Designing a minibinder against LptC

The target is lipopolysaccharide export system protein LptC from Hahella.

Target sequence: MTELLRQYSKWLYAALAAILVIYLAAYQDEANVPFFEEEQLLKDEPDAFVINAVYTTYNKEGVLTSRLQSQLAKHYPDTDTGVLTRPNLEIFQQGEKSWHVESLEGELLIKQDTLKLRGDVEVNGASDDGAPILMQTQALDYNNKSRFISTDQPVKITSNINQLTAVGMEADIDKKLIVLLSQVTGVYAQPK

Starting binder sequence: MYHELEIEIENGVLTARFRTEEDDGESYITEIEMISPDGDFPEEEIRSFLKFALILAYRRAPR

The predicted pose of the binder on its target:
């Protein structure tokens, strides 16, 4: 008899919380109409945060395509961005982990679903033949919609004993295509 | 304008699940999670998480 009420009690709490959050978000949009003080006194302060955040994306078949972790994510309403502390991005191809990216900080452009990574960026992956690849740079952008990686900064790419440097790089994750844009220089080591 | 948002609390993990839409008009599922190392969720952190999740769901909603 009370089983139906008890079955739905946690849904009731969730529904009330969701309604409050929807109201606050809608109120925030309307309250941020130029009528309020926000234009004059608005500081770029966070209005929401998530501690130990995990942001996961699946494709239309329900297969995992990306997972982004951070120690802290803060939402900034002026720029509609999520600022991330020590982000850790995993990119999957056909359900298997393909690339792993880390940096000191990051910024998620929410509407564009684009992640801008900054500070000691390290990308770990593998070539088509399975050999490990390490790429290092200071700035890297990942578009989660197109699954396209890019940078205009110097990059250093290491695979076993070989090393390449370039200025600028673009990569298409799903096509497994990497293009070095300029000033491509190699350090070739001969095995004995 | 209506968005679907599922909320789940289990085993020290607070999860929000919602649909997003790609440019090709297909939709898929996105999750954001908050993990509590001690299994507790202070009210302020829950409120802030739900606000963040709703912002994501609203900005990324299918149309």
């Amino acid at each position: 008899m009370t089983e139906l009420l008890r079955q739905y009690s946690k849904w009731l709490y969730a529904a009330l919380a969701a309604i409050l959050v929807i109201y606050l978000a809608a109120y925030q949009d309307e309250a941020n109409v130029p009528f309020f003080e926000e234009e004059q006194l608005l500081k770029d302060e966070p209005d929401a945060f998530v501690i130990n955040a995990v942001y996961t994306t699946y494709n239309k078949e329900g297969v995992l395509t990306s997972r982004l972790q951070s120690q802290l994510a803060k939402h900034y309403p002026d720029t509609d961005t999520g600022v991330l502390t020590r982000p850790n991005l995993e990119i999957f191809q056909q359900g298997e982990k393909s690339w792993h990216v880390e940096s000191l900080e990051g910024e998620l452009l929410i509407k564009q679903d684009t992640l801008k990574l900054r500070g000691d960026v390290e990308v770990n992956g593998a070539s088509d033949d399975g050999a490990p690849i390490l790429m290092q740079t200071q700035a890297l952008d990942y578009n989660n919609k197109s699954r396209f990686i890019s940078t205009d900064q110097p990059v250093k790419i290491t695979s076993n004993i070989n090393q390449l440097t370039a200025v600028g790089m673009e990569a298409d994750i799903d096509k497994k295509l990497i293009v070095l844009l300029s000033q491509v220089t190699g350090v070739y080591a001969q095995p004995k | 304008m209506y968005h679907e948002l599922e909320i789940e609390i289990e085993n020290g993990v607070l999860t929000a699940r919602f649909r997003t839409e790609e440019d090709d008009g297909e939709s898929y599922i996105t999750e954001i999670e908050m993990i509590s190392p001690d299994g507790d969720f202070p009210e302020e952190e829950i409120r802030s998480f739900l606000k963040f999740a709703l912002i994501l769901a609203y900005r990324r909603a299918p149309r």

All structures and outcomes described here are model predictions, and none has been measured in an experiment.

1. What does E31I/I32L/P62S do to the starting design? On the binder's third strand, E31 pairs its backbone with target T56 and hydrogen-bonds to target Y58, while I32 only grazes target V50, V54 and Y55. Loop residue P62 has no steady contact. Result: Predicted binding is much weaker. The binder adopts a different pose, in which none of the new residues keeps a steady hold on the target. Disturbed strand pairing may be responsible, but no single substitution can be blamed.

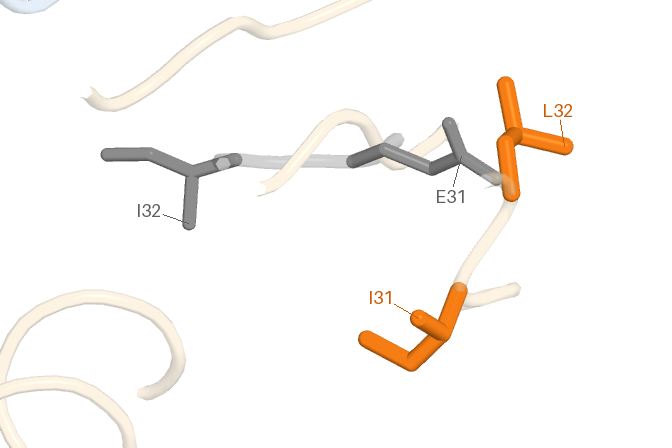
E31I and I32L with the old binder laid onto the new pose, in the close-up colours of gray for old side chains, orange for new and blue for target residues, none of which is near enough to draw here. Dashes in these pictures mark polar contacts in a single prediction; the description keeps to bonds found in a majority of the models.

2. How does I29Y/E31I/R60H fare? Binder I29 pairs its backbone with target Y58, which E31 also touches. On the binder's helix, R60 hydrogen-bonds to target Y55, rests against I110 and K111, and forms a salt bridge with D113. Result: This candidate is less likely to bind, by the model. Y29 and I31 keep the backbone pairing and lie against target Y58, but the hydrogen bond from E31 to that tyrosine is gone, and H60 merely brushes target D113. The lost polar contacts probably outweigh the added packing.

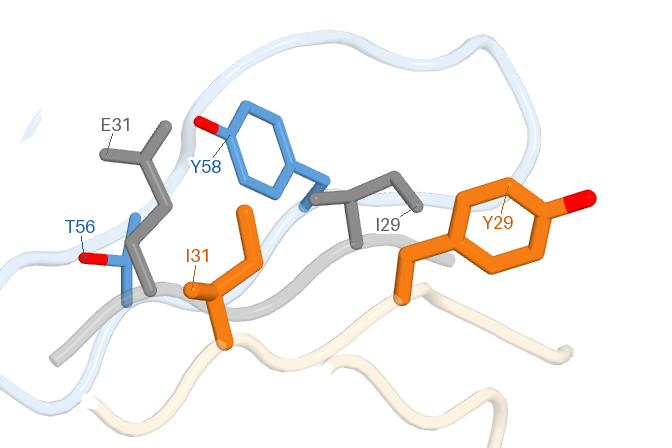
E31I and I29Y beside target T56 and Y58.

3. What happens with E31S/S48F/R59I? Binder E31 touches target T56 and Y58. In the helix, S48 lies against target F49 and hydrogen-bonds to its backbone, while R59 forms a salt bridge with target D80 and touches I110 and K111. Result: Predicted affinity is far lower, and the model cannot place the binder with confidence. Phenylalanine has no side-chain hydrogen-bond donor and may be too bulky for position 48, though the other substitutions could contribute.

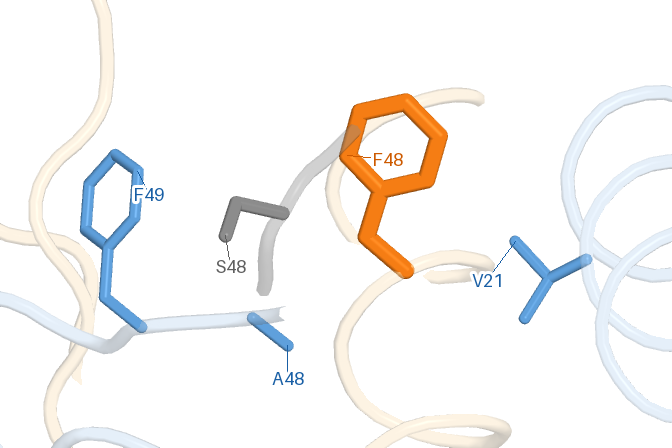
S48F laid onto the earlier pose, with target V21, A48 and F49.

4. What is the effect of F52P/Y58S/R59D? All three sit in the binder's helix. F52 nestles among target A48, F49, V50, A73, K74 and H75, binder Y58 grazes target D29, and R59 pairs with target D80. Result: The candidate is expected to be a much weaker binder, and no reliable pose emerges. Proline removes a well-enclosed ring and tends to break helices, so it is a likely cause. Aspartate at 59 could also repel target D80.

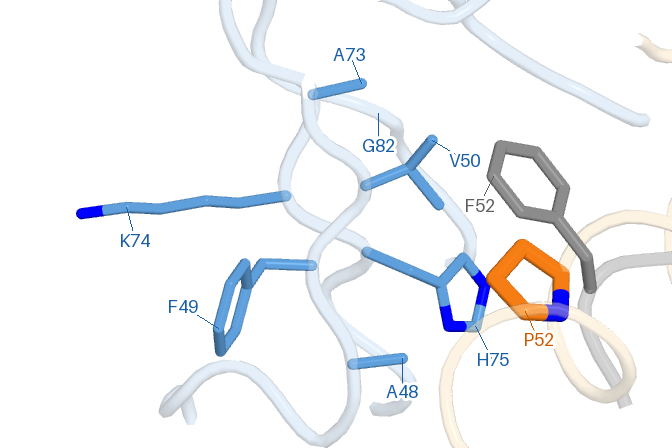
F52P among target A48, F49, V50, A73, K74, H75 and G82.

5. How does M34Q/S48N/F52M compare? Binder M34, on the third strand, touches target V50. S48 hydrogen-bonds to the backbone of target F49, and F52 occupies the site between target V50 and H75. Result: Predicted binding is stronger, and this candidate becomes the running best. Q34 keeps the V50 contact, reaches target I51 and hydrogen-bonds to its backbone. N48 preserves the bond to target F49, and M52 retains the ring's neighbours except A73. The amide of Q34 plausibly helps by satisfying an exposed backbone group, although its effect is not isolated.

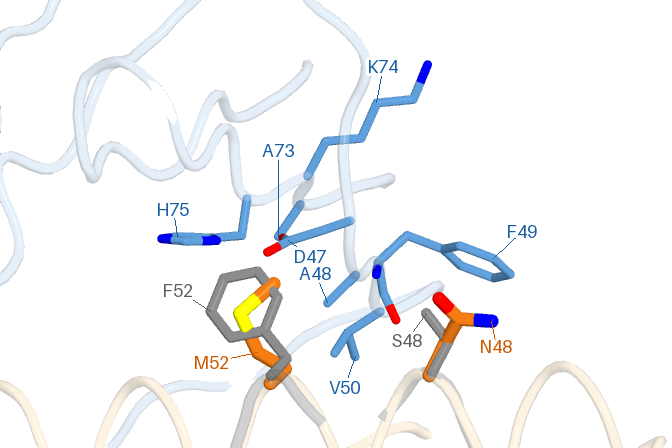
F52M and S48N with target D47, A48, F49, V50, A73, K74 and H75.

6. What does I32F/Q34V/L56A do to the new running best? Binder I32 lightly touches target V50, V54 and Y55, and Q34 bonds to the backbone of target I51. Helix residue L56 sits against target Y55 and I110. Result: The combination is predicted to be very harmful, leaving no trustworthy pose. Valine cannot make the glutamine's hydrogen bond, alanine gives up hydrophobic bulk, and phenylalanine may crowd the paired strands. Any of these could matter.

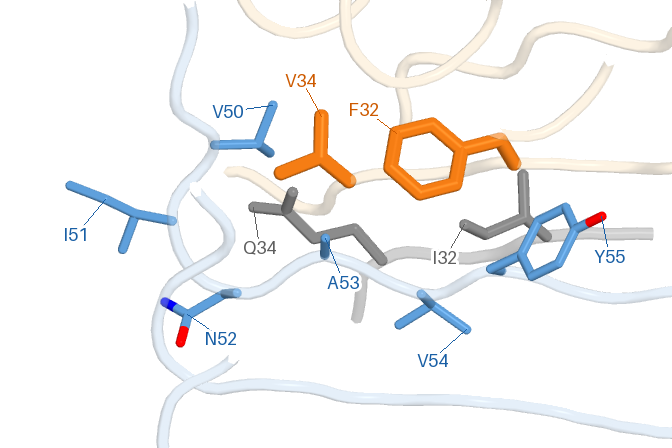
Q34V and I32F beside target V50, I51, N52, A53, V54 and Y55.

7. And P37I/E44I/K51R? Binder P37, in a loop, skims target N52. In the helix, E44 leans on target F49, while K51 touches target A48 and hydrogen-bonds to the backbone of D47. Result: By the model, this candidate is far less likely to bind, and its placement is uncertain. The modest original contacts do not explain so large a drop. Replacing the proline might alter the loop between strand and helix.

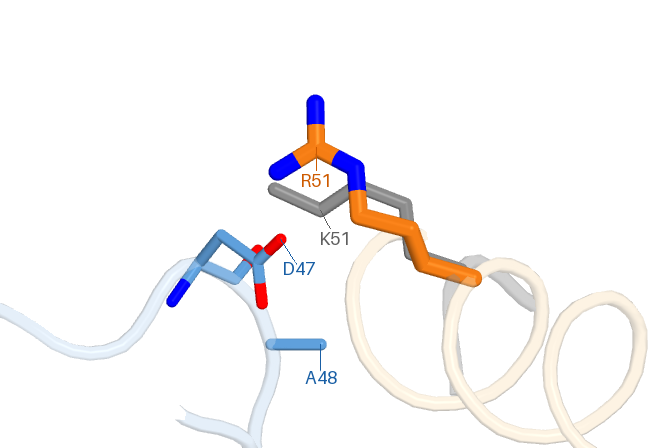
K51R laid onto the earlier pose, next to target D47 and A48.

8. What follows from E26Q/I29W/I35D? Along the binder's third strand, E26 forms a salt bridge with target K60 and I29 pairs with target Y58. I35 makes backbone hydrogen bonds with target N52 and rests against V54. Result: Predicted affinity falls sharply. W29 keeps the contacts of isoleucine, but Q26 touches target K60 without a salt bridge, and D35 only grazes target N52. Aspartate is poorly suited both to strands and to a hydrophobic neighbour like V54, so this end of the pairing probably frays.

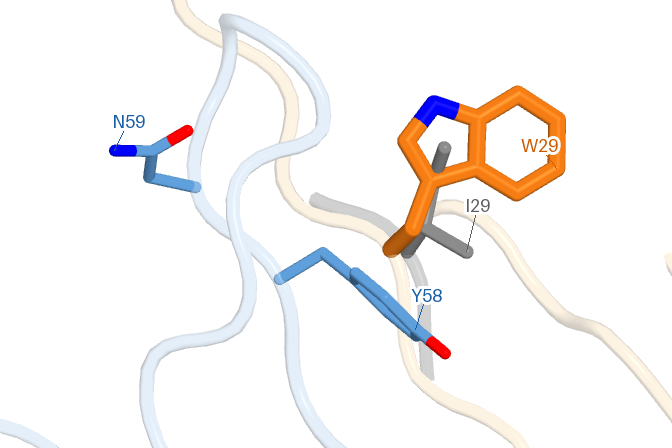
I29W beside target Y58 and N59.

9. What does T30S/I32L/M52F bring? Binder T30 touches target Y55, I32 has only glancing contacts nearby, and M52 lies among target A48, F49, V50, K74 and H75. Result: This is expected to be a stronger binder, and it takes over as the running best. S30 keeps the contact with target Y55, L32 now settles against that ring too, and the restored F52 regains target A73. Fuller hydrophobic packing is the likely reason. I32L also appeared in candidate 1, so its value cannot be judged apart from its companions.

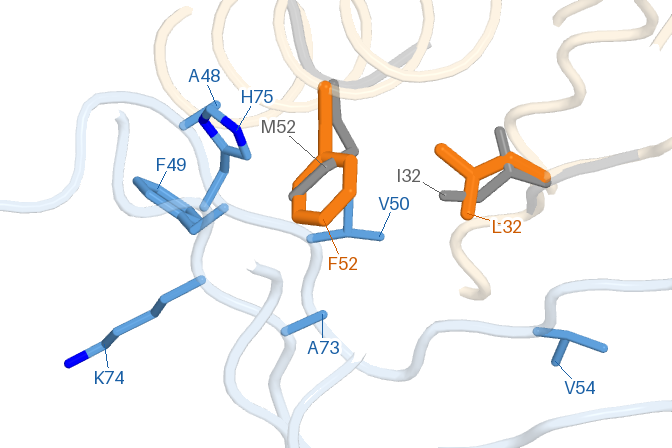
M52F and I32L with target A48, F49, V50, V54, A73, K74 and H75.

10. How does I29Y/Q34M/R59A perform? Binder I29 pairs with and touches target Y58, and Q34 contacts target V50 and I51. R59 forms a salt bridge with target D80 while lying against I110 and the similarly charged K111. Result: Predicted binding is weaker. Y29 keeps the same contacts, M34 touches only target V50, and A59 scarcely reaches target I110. Losing the hydrogen bond to the I51 backbone fits the reading of candidate 5, though the D80 salt bridge disappears as well.

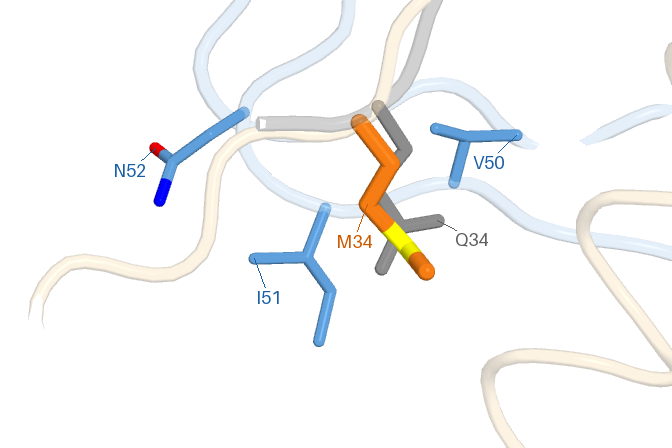
Q34M beside target V50, I51 and N52.

11. What about E31I/N48S/P62S? In the running best, binder E31 pairs with target T56 and touches Y58 without hydrogen-bonding to it. N48 bonds to the backbone of target F49, and P62 makes no lasting contact. Result: The model predicts lower affinity. I31 and S48 reproduce the old contacts, and S62 stays out of the interface. Elsewhere, binder Y28 loses touch with target K60 while binder E45 and K51 gain contacts, so the interface offers no clear explanation.

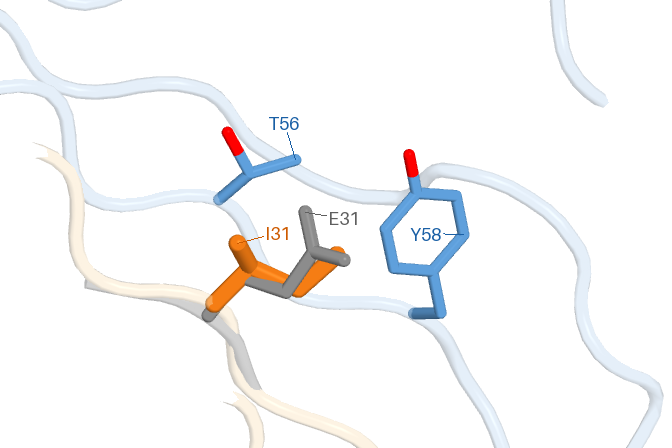
E31I with target T56 and Y58.

12. What does I29Y/E31I/R60H do in this background? Binder I29 and E31 pair with target Y58 and T56. R60 now touches only target D113, through a salt bridge, and sits near the positive charge of target K145. Result: Predicted binding is about the same, and the running best stays. Y29 and I31 preserve the pairing, while H60 has no steady contact. These substitutions may cost less than in candidate 2 because E31 and R60 now have fewer interactions to lose.

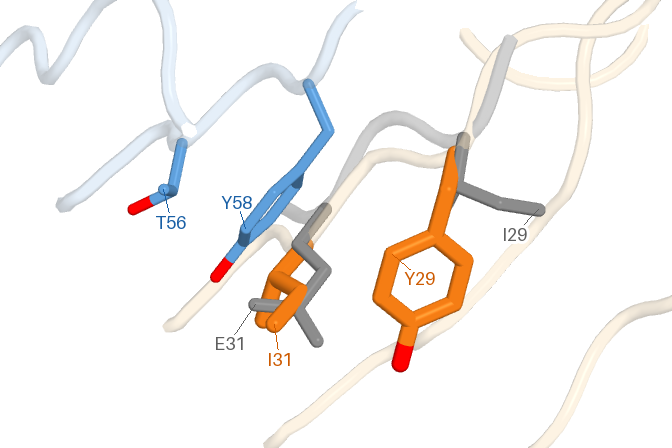
E31I and I29Y against target T56 and Y58.

13. How does I29R/F52Y/R60Q turn out? Binder I29 lies against target Y58, F52 fills the site bounded by target V50, A73 and H75, and R60 pairs with target D113. Result: A much weaker binder is expected, with no dependable pose. Position 60 has just given up its salt bridge without evident cost, which points toward the other substitutions. The tyrosine hydroxyl may not fit the enclosed site, or arginine may suit position 29 poorly.

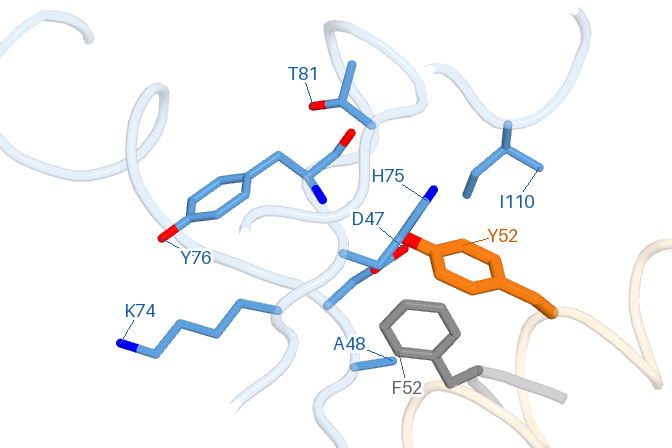
F52Y laid onto the earlier pose, with target D47, A48, K74, H75, Y76, T81 and I110.

14. What is the effect of N48S/R59A/R60Q? Binder N48 bonds to the backbone of target F49, while R59 and R60 form salt bridges with target D80 and D113. Result: The set is predicted to be harmless but no improvement, so it is not carried forward. S48 keeps the hydrogen bond, A59 touches target I110, and Q60 has no steady partner. The arginines may contribute little overall because they also lie near target K111 and K145, and a new salt bridge from binder K51 to target D47 may compensate. This makes Q34M the likelier cause of the decline in candidate 10.

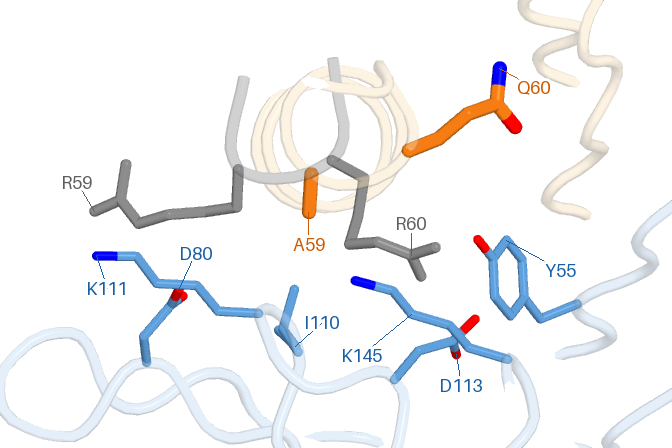
R60Q and R59A with target Y55, D80, I110, K111, D113 and K145.

15. What happens with E44R/F52K/L56F? In the binder's helix, E44 touches target F49, F52 sits between target V50 and H75, and L56 contacts target Y55 and I110. Result: The candidate is far less likely to bind, by the model, which finds no convincing placement. Lysine probably pays a penalty for bringing charge into a largely hydrophobic site beside target K74. The larger F56 may add crowding.

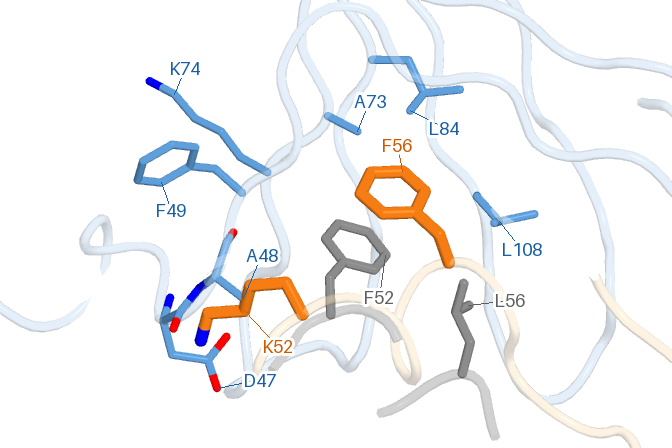
F52K and L56F laid onto the earlier pose, with target D47, A48, F49, A73, K74, L84 and L108.

The best design overall is candidate 9, which carries T30S/I32L/M34Q/S48N relative to the start. Its predicted binding is much stronger than that of the starting design, and its interface is modelled with confidence.

Final binder sequence: MYHELEIEIENGVLTARFRTEEDDGESYISELEQISPDGDFPEEEIRNFLKFALILAYRRAPR

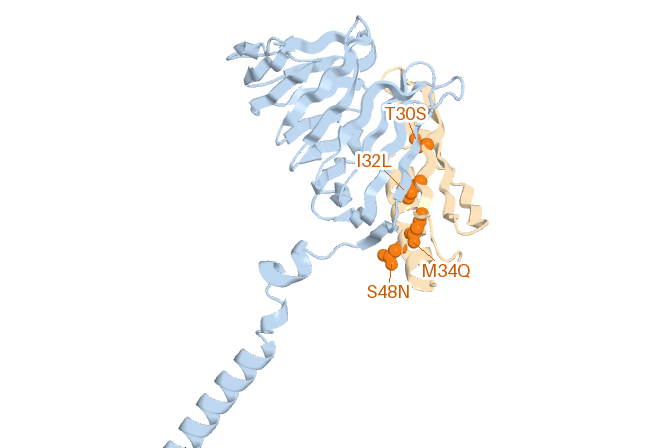
The final complex, with the target pale blue, the binder pale orange and side chains that differ from the start as orange spheres.

What does this target want from a binder? The predictions favor a strand whose positions 29, 31, 33 and 35 pair through the backbone with target Y58, T56, V54 and N52. Along it, they favor isoleucine at 35, leucine at 32 against target Y55, and glutamine at 34 to reach the backbone of target I51. The best design also keeps E26 opposite target K60. Positions 29 and 31 can accept tyrosine and isoleucine, depending on the background.

On the binder's helix, the predictions favor a nonpolar residue at 52, phenylalanine or perhaps methionine, between target V50 and H75. They also favor leucine at 56 against target Y55 and I110, and a small hydrogen-bond donor at 48 for the backbone of target F49. The salt bridges from 59 and 60 appear dispensable in the best design.

The changes to avoid, judging by the predictions, are proline, lysine or tyrosine at 52, a bulky ring at 48, aspartate at 35, and a much smaller or larger residue at 56. Each was tested only alongside other substitutions, so these warnings remain inferences.